# Tuning a nanobody against a response regulator receiver domain

The target is a response regulator receiver domain-containing protein from Neisseriales: MSKQVLIVDDSRVSRMLARAYLEESRPDWQFFEASCGEDAIALVQKEAIELVTLDVNMPGMSGLAAGEQILRLRPKAQVVVLSANVQSSVRQRAESLGMQFLQKPITESTIARLLELVEGT

The starting binder is a nanobody (VHH): QLQLVESGGGLVQAGGSMRLSCAASGSIDFVLMGWHRQAPGKQRELVAAIVLGEIWYDDSVKGRFTISRDNTKNTVYLQMNSLKVEDTAVYYCARYPAENPDVVYWGQGTQVTVSS

This is the structural model for those sequences.
């Protein structure tokens, strides 16, 4: 089943890694990219995005702030925040706002866990 | 320790072609590899990158440069065509670990000089 997926991270290398692992696992998915929260929000208004992966730490608008706005615009979208920060307060804040949380680094195992979260029964 | 060794640089006339190679001492399978360049007095900039089936080029080289790899030889290539004087720089091979923070393994670099 195809999905429309938005990858949001200010690092091109990080976006390439995430996209590459996801495309390897789900070659029928369609991918969009944004380098900041503001561009992510604009893209969500324009495209029927079903899954968003968000880096928490970005210049300007934080990933948590962007994710909250994205969920207001697309309440059925799944938002997964990615963070190197393992403090429980960051995870708890994301979850309280309706987002799922995964810890960086972006690895094959991180992507496998993402797929379990989004495709779980 | 992982090592990256670039080769293939040198002097070339504008409009010419050159192929750079980067030999890694370890596997590059599933690893993001890239080429950066640094012109005199400028910051190092990413030129091309490859991981799995994904390839990216900076707009300044798109259509002229081609990144490729041979996983059996643990080697990444940069084929540079239609070279311009502006392409003159030291070219560095880079390996990007999947981890964050940003730890980049660099080669020693190879000089590319494009003469008019």
């Amino acid at each position: 089943m195809s999905k429309q997926v938005l990858i949001v991270d200010d690092s091109r290398v990080s976006r390439m890694l995430a996209r590459a692992y996801l495309e390897e696992s789900r070659p029928d998915w369609q991918f969009f990219e944004a380098s900041c929260g503001e561009d992510a929000i604009a893209l969500v208004q324009k495209e029927a995005i079903e899954l968003v992966t968000l880096d928490v730490n970005m210049p300007g608008m934080s990933g948590l702030a962007a994710g909250e706005q994205i969920l207001r615009l697309r309440p059925k979208a799944q938002v997964v925040v990615l963070s190197a920060n393992v403090q429980s307060s960051v995870r708890q804040r994301a979850e309280s706002l309706g987002m799922q949380f995964l810890q960086k680094p972006i690895t094959e195992s991180t992507i496998a866990r993402l797929l379990e979260l989004v495709e779980g029964t | 320790q992982l090592q990256l060794v670039e080769s293939g640089g040198g002097l070339v006339q504008a409009g010419g072609s050159m192929r750079l190679s980067c030999a890694a001492s370890g596997s590059i399978d599933f690893v993001l590899m890239g080429w950066h360049r640094q012109a005199p007095g400028k910051q190092r900039e990413l030129v091309a990158a490859i991981v799995l089936g994904e390839i990216w080029y900076d707009d300044s080289v798109k259509g002229r440069f081609t990144i490729s790899r041979d996983n059996t030889k643990n080697t990444v290539y940069l084929q540079m065509n239609s070279l311009k004087v502006e392409d003159t720089a030291v070219y560095y091979c880079a390996r990007y670990p999947a981890e964050n923070p940003d730890v980049v393994y660099w080669g020693q670099g190879t000089q590319v000089t494009v003469s008019s």

The site covers a helical stretch of the target from Arg12 to Glu24, beside the Pro105 to Thr107 loop and Glu108. Target Val13, Met16, Leu17, Ala20 and Tyr21 form a largely hydrophobic face, bordered by the charges of Arg12, Arg19, Glu23 and Glu24. Numbering is sequential along each chain and follows no antibody scheme.

Every structure and binding effect described here is computed, and none is measured. Each candidate edits the best design so far, called the baseline.

## V51Y+L52Y

Problem: In the binder's CDR2, Val51 rests on target Met16 and Ala20, and Leu52 on target Ala20, Tyr21 and Glu24. Rate the predicted effect of making both tyrosine: helps, hurts, or neutral?

Solution: It hurts badly, and the starting design stays. No reliable pose emerges. The rings may be too bulky, though neither edit can be blamed individually.

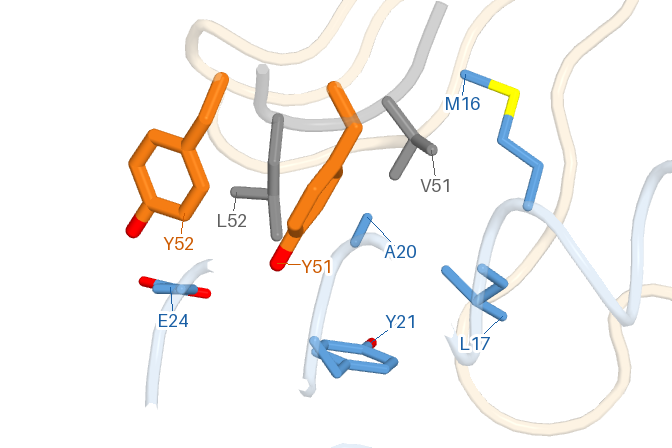
V51Y+L52Y near target Met16, Ala20, Tyr21 and Glu24, with old side chains gray, new ones orange and target residues blue. Dashes in these pictures mark polar contacts in a single prediction; some don't hold up in repeat predictions, and the text doesn't count them.

## N100H

Problem: Binder Asn100, in CDR3, grazes target Pro105. Compare the N100H candidate with the baseline: which is predicted to bind more tightly?

Solution: Neither; they look equivalent, and the baseline stays. Histidine also just brushes the proline, suggesting a peripheral position.

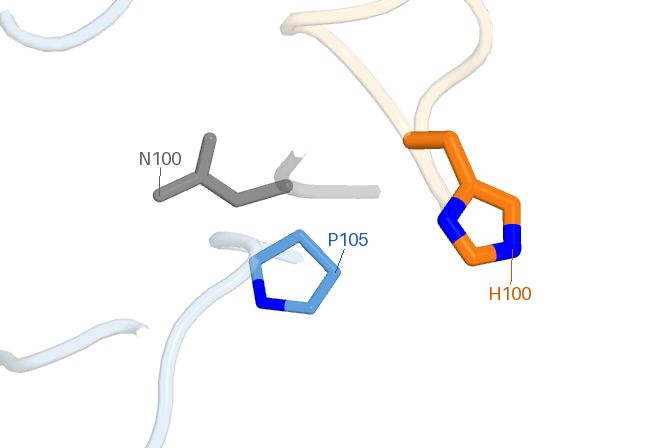
N100H beside target Pro105, with the old binder laid onto the new pose.

## I55T+A98K

Problem: Binder Ile55 (CDR2) lightly touches target Met16, while binder Ala98 (CDR3) skims target Leu17 and Pro105 to Thr107. Would you expect I55T+A98K to bind less or more avidly than the baseline?

Solution: Less avidly, by prediction, so both edits are dropped. The pose is uncertain, leaving it unclear whether the polar threonine or the long, charged lysine is responsible.

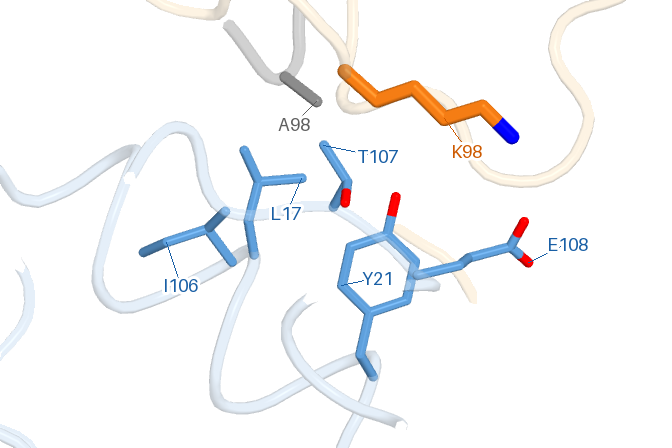
A98K among target Leu17, Tyr21, Ile106, Thr107 and Glu108.

## Y96H

Problem: Binder Tyr96, in CDR3, lies against target Val13. Is Y96H predicted to help, hurt, or be neutral?

Solution: It is neutral and is not kept. Histidine preserves the contact, so a smaller ring seems sufficient.

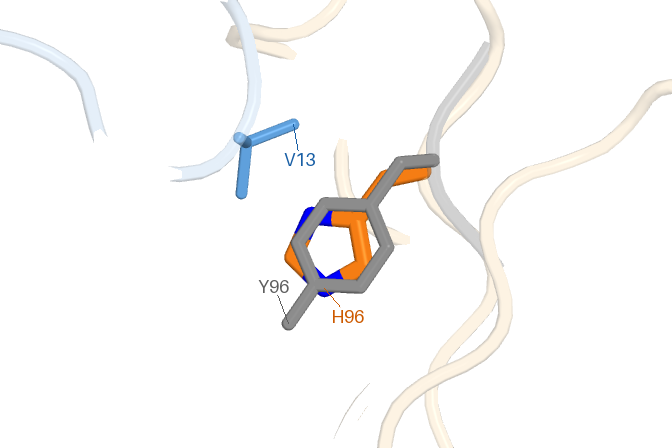
Y96H next to target Val13.

## L32Y

Problem: Binder Leu32, in CDR1, nestles against target Val13, Met16 and Leu17. Which has the tighter modelled binding, L32Y or the baseline?

Solution: They look alike, so leucine stays. The pose shifts, however, and tyrosine retains only target Leu17. Binder Val51 leaves target Ala20, and binder Glu54 loses its packing and salt bridge with target Arg19. Binder Leu46 now meets target Arg12, perhaps compensating in part.

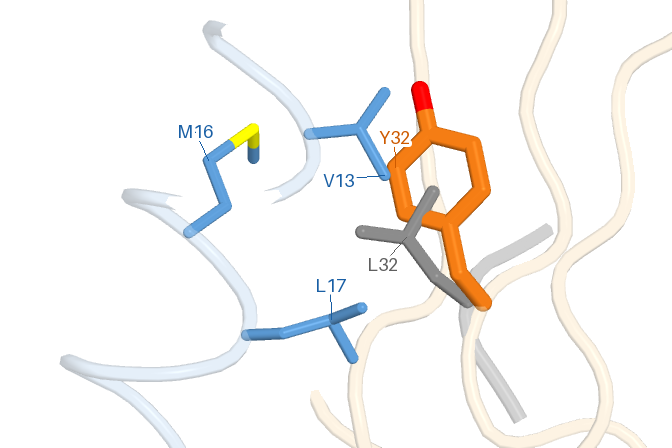
L32Y with target Val13, Met16 and Leu17.

## Y96I

Problem: Y96I replaces the binder's aromatic contact to target Val13 with a branched aliphatic side chain. Can you tell whether predicted binding becomes less or more avid?

Solution: It is about equally avid, and the baseline stands. Isoleucine also reaches the valine, so this contact apparently needs no ring.

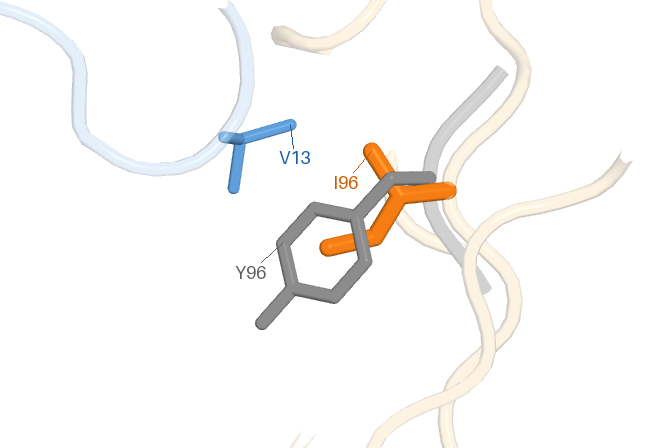
Y96I beside target Val13.

## E99M

Problem: Binder Glu99, in CDR3, makes only glancing contact with target Pro105. Rate E99M, which removes its charge: is it expected to help, hurt, or be neutral?

Solution: It hurts and is discarded. The binder cannot be placed with confidence, and the faint original contact does not explain the loss.

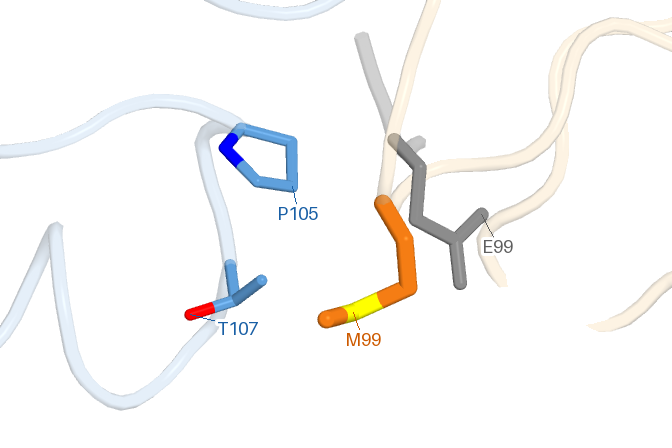
E99M near target Pro105 and Thr107.

## G53R

Problem: Binder Gly53, in CDR2, has no consistent contact with the target. Compare G53R with the baseline: which is predicted to hold the target more tightly?

Solution: The G53R candidate, which becomes the baseline. Arginine forms a salt bridge with target Glu24. Its long, positive side chain probably helps by reaching the acidic border without sacrificing an existing contact.

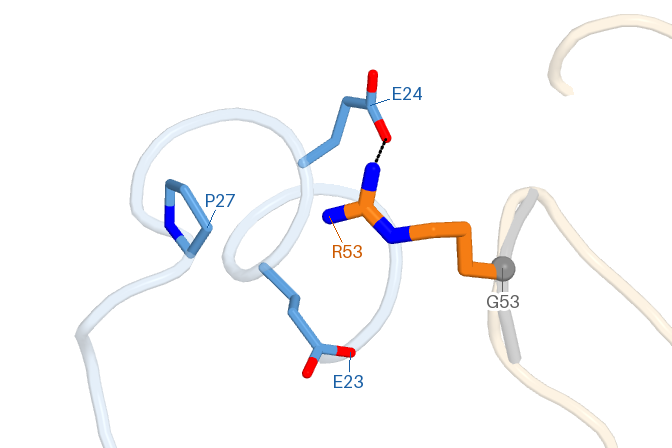
G53R with target Glu23, Glu24 and Pro27.

## L32Y on the G53R baseline

Problem: Binder Leu32 still contacts target Val13, Met16 and Leu17. With G53R in place, is L32Y expected to bind less or more avidly than the baseline?

Solution: Less avidly in the prediction, so leucine remains. Tyrosine holds target Val13 and Met16 but loses Leu17, suggesting that the ring fits this patch less well in this setting.

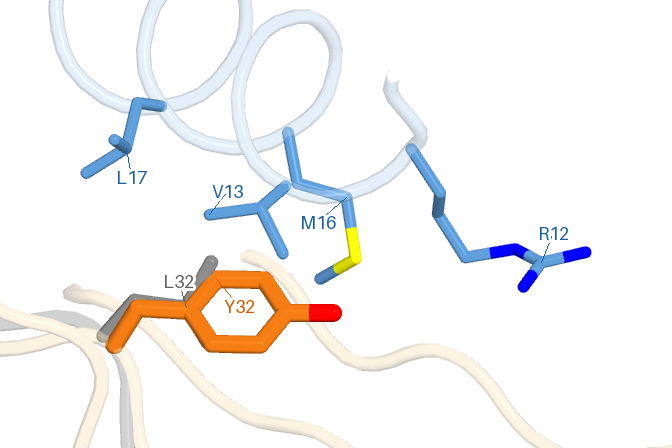
L32Y among target Arg12, Val13, Met16 and Leu17.

## V103E

Problem: Binder Val103, in CDR3, makes no lasting target contact. Rate the computed effect of V103E: helps, hurts, or neutral?

Solution: Neutral, and valine stays. Glutamate finds no steady partner either, which probably explains why the added charge matters little.

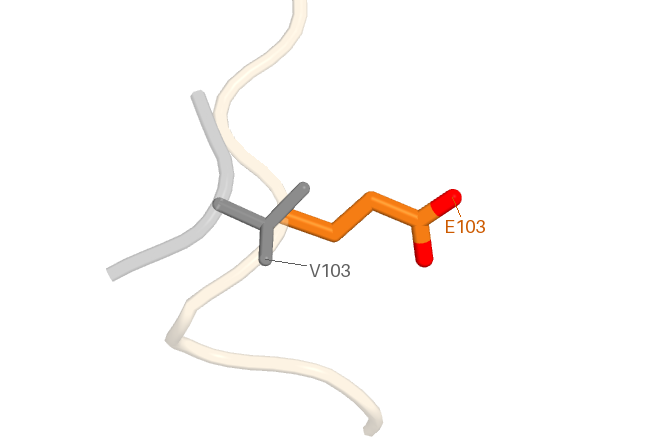
V103E, with no target residue close enough to be drawn.

## E54R

Problem: Binder Glu54, in CDR2, lies against target Arg19 and Ala20. It forms a salt bridge with that arginine but sits near the like charge of target Glu23. Which is modelled to bind more tightly, E54R or the baseline?

Solution: Neither, so the baseline holds. Arginine contacts target Arg19, Ala20 and Glu23, now bridging to Glu23 while facing like charge at Arg19. Either charge appears to buy attraction at the price of repulsion.

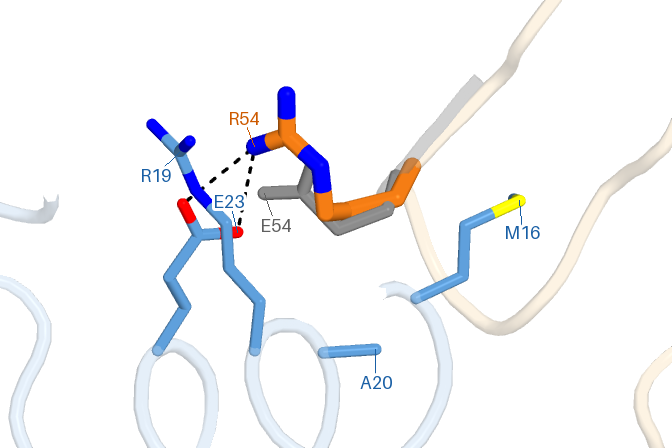
E54R near target Met16, Arg19, Ala20 and Glu23.

## L32I

Problem: Binder Leu32 spans target Val13, Met16 and Leu17. May I ask whether its isomer, in L32I, makes predicted binding less or more avid?

Solution: Less avid, and the edit is dropped. Isoleucine keeps target Val13 and Leu17 but misses Met16. Branching nearer the backbone likely spoils the fit despite similar hydrophobicity.

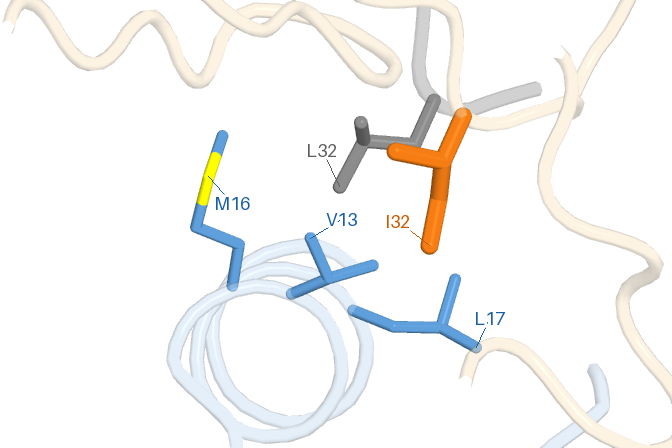
L32I beside target Val13, Met16 and Leu17.

## L32I+Y96S

Problem: Binder Leu32 and Tyr96 both touch target Val13, and the leucine also covers target Met16 and Leu17. Is L32I+Y96S predicted to help, hurt, or be neutral?

Solution: It hurts greatly and is set aside, with no dependable pose. Since L32I alone costs less, the small serine probably adds to the damage by removing neighboring packing.

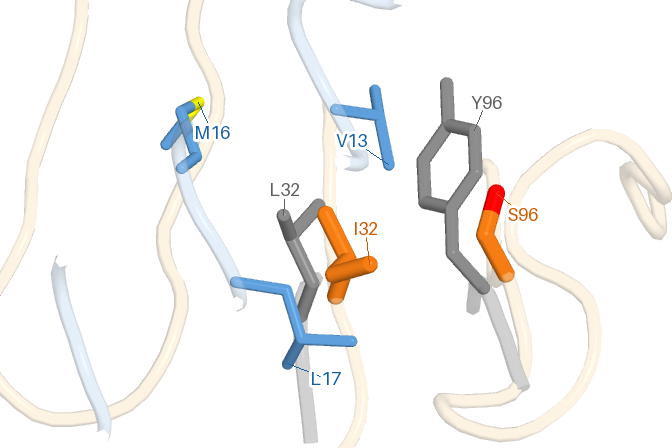
L32I+Y96S with target Val13, Met16 and Leu17.

## A98F

Problem: Binder Ala98 now brushes target Leu17, Tyr21, Pro105 and Ile106. Compare the bulkier A98F candidate with the baseline: which has the tighter computed binding?

Solution: They look equivalent, and alanine stays. The ring settles against target Tyr21, Thr107 and Glu108, while binder Glu99 loses its packing against target Pro105. Gains and losses may cancel.

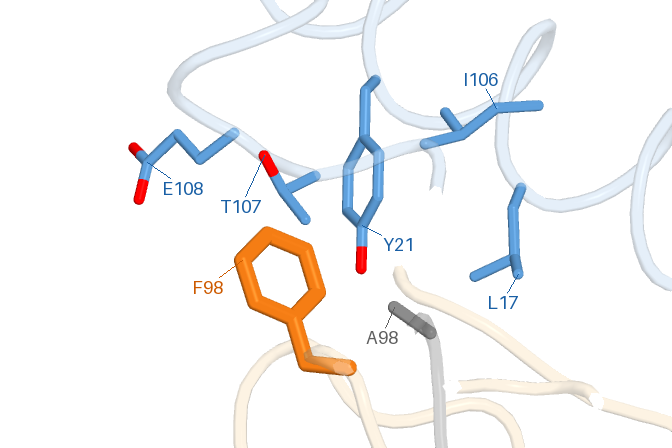
A98F among target Leu17, Tyr21, Ile106, Thr107 and Glu108.

## E54V

Problem: Binder Glu54 touches target Arg19 and Ala20, pairing with the arginine's charge while lying near target Glu23. Would you expect the small, nonpolar replacement in E54V to give less or more avid binding?

Solution: Predicted binding is far more avid, and E54V joins G53R in the baseline. Valine packs against target Met16, Arg19 and Ala20, although the salt bridge goes, as does binder Glu99's packing against target Pro105. Unlike glutamate or arginine, valine is repelled by neither charged neighbor. That relief and the added hydrophobic contact plausibly explain the gain.

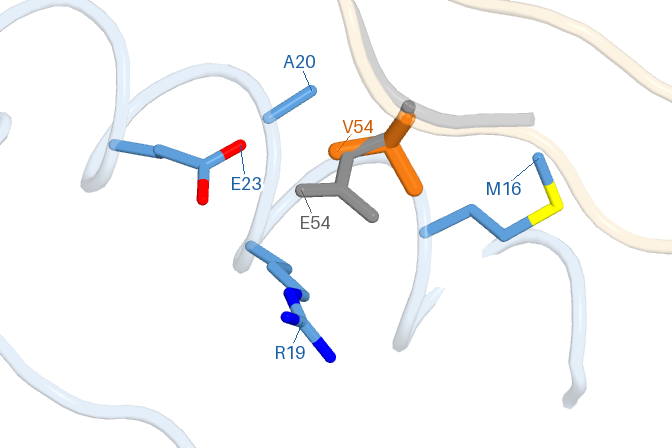
E54V near target Met16, Arg19, Ala20 and Glu23.

## L32Y on the G53R+E54V baseline

Problem: Binder Leu32 continues to cover target Val13, Met16 and Leu17. Rate the predicted effect of L32Y here: helps, hurts, or neutral?

Solution: It hurts and is not kept. Tyrosine misses target Leu17, and binder Leu52 leaves target Ala20. Binder Phe30, in CDR1, gains target Glu24 but loses what it has in this baseline: a backbone hydrogen bond to target Tyr21 and packing against target Glu108. The larger ring seems to unsettle the surrounding interface.

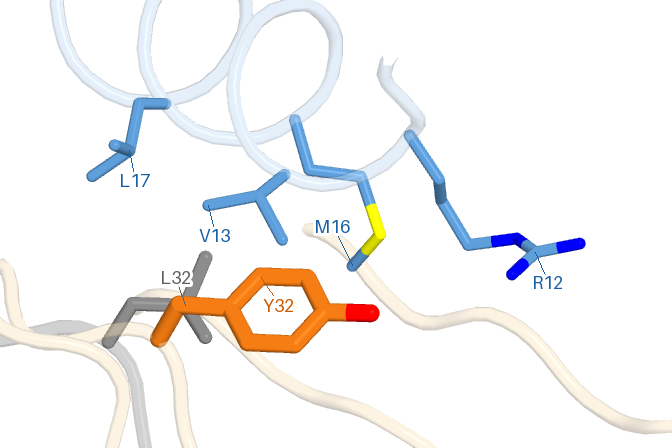
L32Y beside target Arg12, Val13, Met16 and Leu17.

## W56E

Problem: Binder Trp56, in CDR2, leans on target Arg12 and Met16. Which is predicted to bind more tightly, the acidic W56E candidate or the baseline?

Solution: The baseline, so tryptophan stays. Glutamate keeps both contacts and forms a salt bridge with target Arg12, but approaches the like charge of target Glu33. Binder Leu46 gains target Arg12, while binder Phe30 and Leu52 lose target Glu108 and Tyr21, respectively. The bridge probably cannot repay the repulsion and the loss of tryptophan's broad surface.

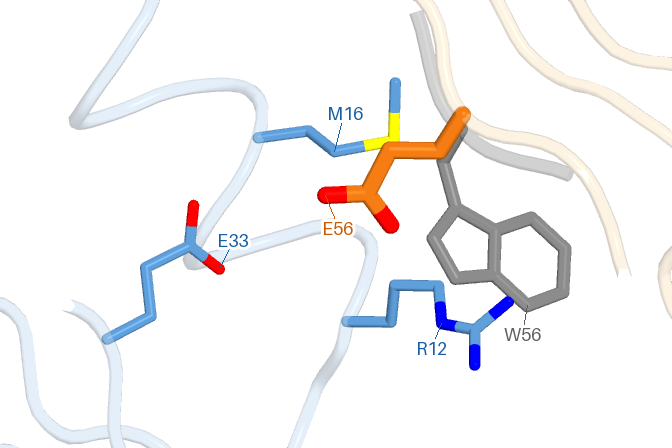
W56E with target Arg12, Met16 and Glu33.

## L52M

Problem: Binder Leu52 sits against target Ala20, Tyr21 and Glu24. Can you tell whether L52M makes modelled binding less or more avid?

Solution: Less avid, so leucine is retained. Methionine loses target Glu24, and binder Phe30 loses both its hydrogen bond to target Tyr21 and its contact with target Glu108. Compact, branched leucine may brace this region better than a flexible chain.

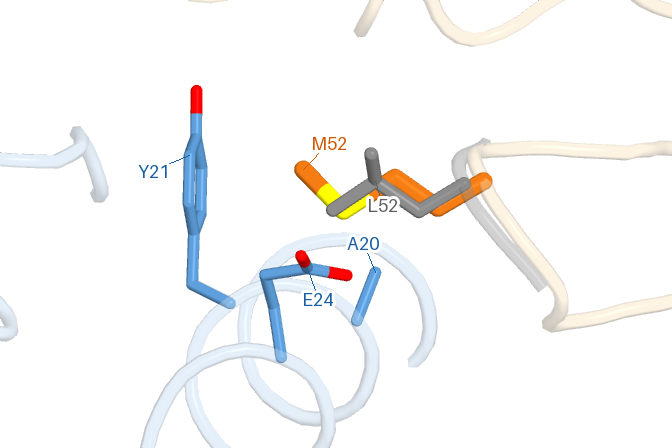
L52M next to target Ala20, Tyr21 and Glu24.

## L32Y+Y96R

Problem: Binder Leu32 covers target Val13, Met16 and Leu17, sharing the valine with binder Tyr96. Rate L32Y+Y96R: is it predicted to help, hurt, or be neutral?

Solution: It helps, and both edits are kept. Tyrosine now reaches target Val13, Met16 and Leu17 together, arginine maintains the valine contact, and binder Phe30 adds target Glu24. Because L32Y alone hurts this same baseline, the arginine may let the ring settle. Y96R is never tested alone, so whether tyrosine contributes to the gain is unknown.

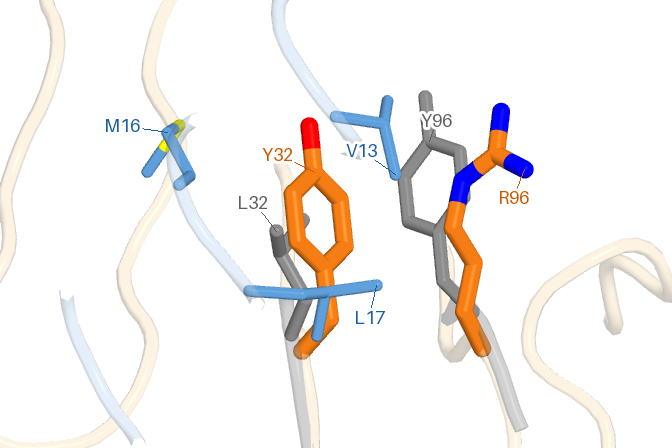
L32Y+Y96R around target Val13, Met16 and Leu17.

## What this target wants

The best design carries L32Y+G53R+E54V+Y96R, has a confidently modelled interface, and is predicted to bind far better than the start: QLQLVESGGGLVQAGGSMRLSCAASGSIDFVYMGWHRQAPGKQRELVAAIVLRVIWYDDSVKGRFTISRDNTKNTVYLQMNSLKVEDTAVYYCARRPAENPDVVYWGQGTQVTVSS

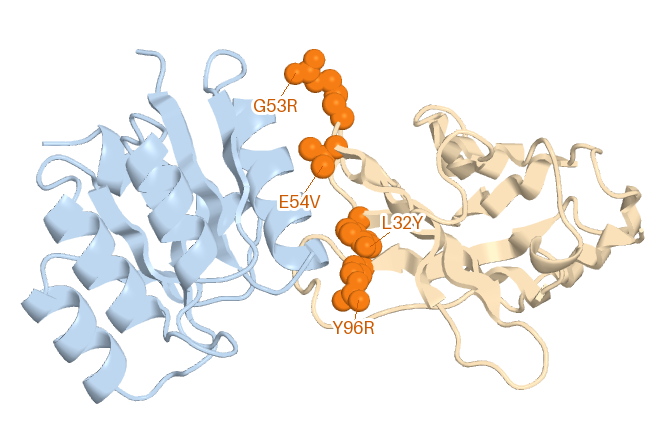
The whole final complex, with the target pale blue, the binder pale orange and side chains that differ from the start as orange spheres.

The predictions favor close, mostly hydrophobic cover of the target helix. Binder Tyr32, Ala49, Val51, Val54 and Trp56 surround target Met16, while binder Leu52 and Phe30 hold the end around target Tyr21, helped by the phenylalanine's backbone hydrogen bond. Binder Pro101 spans target Leu17 and Pro105.

At the charged border, they favor arginine at binder position 53, within reach of target Glu24, and a small nonpolar residue at 54, between opposite target charges. Binder positions 32 and 96 are best chosen together. Tyrosine at 32 comes out ahead only alongside arginine at 96, and leucine is otherwise the safer choice. Position 96 accepts varied side chains that still reach target Val13.

The predictions disfavor isoleucine at binder position 32, especially with serine at 96, along with paired tyrosines at 51 and 52, methionine at 52 or 99, and I55T+A98K. They also favor keeping the broad ring of binder Trp56 over trading it for a salt bridge.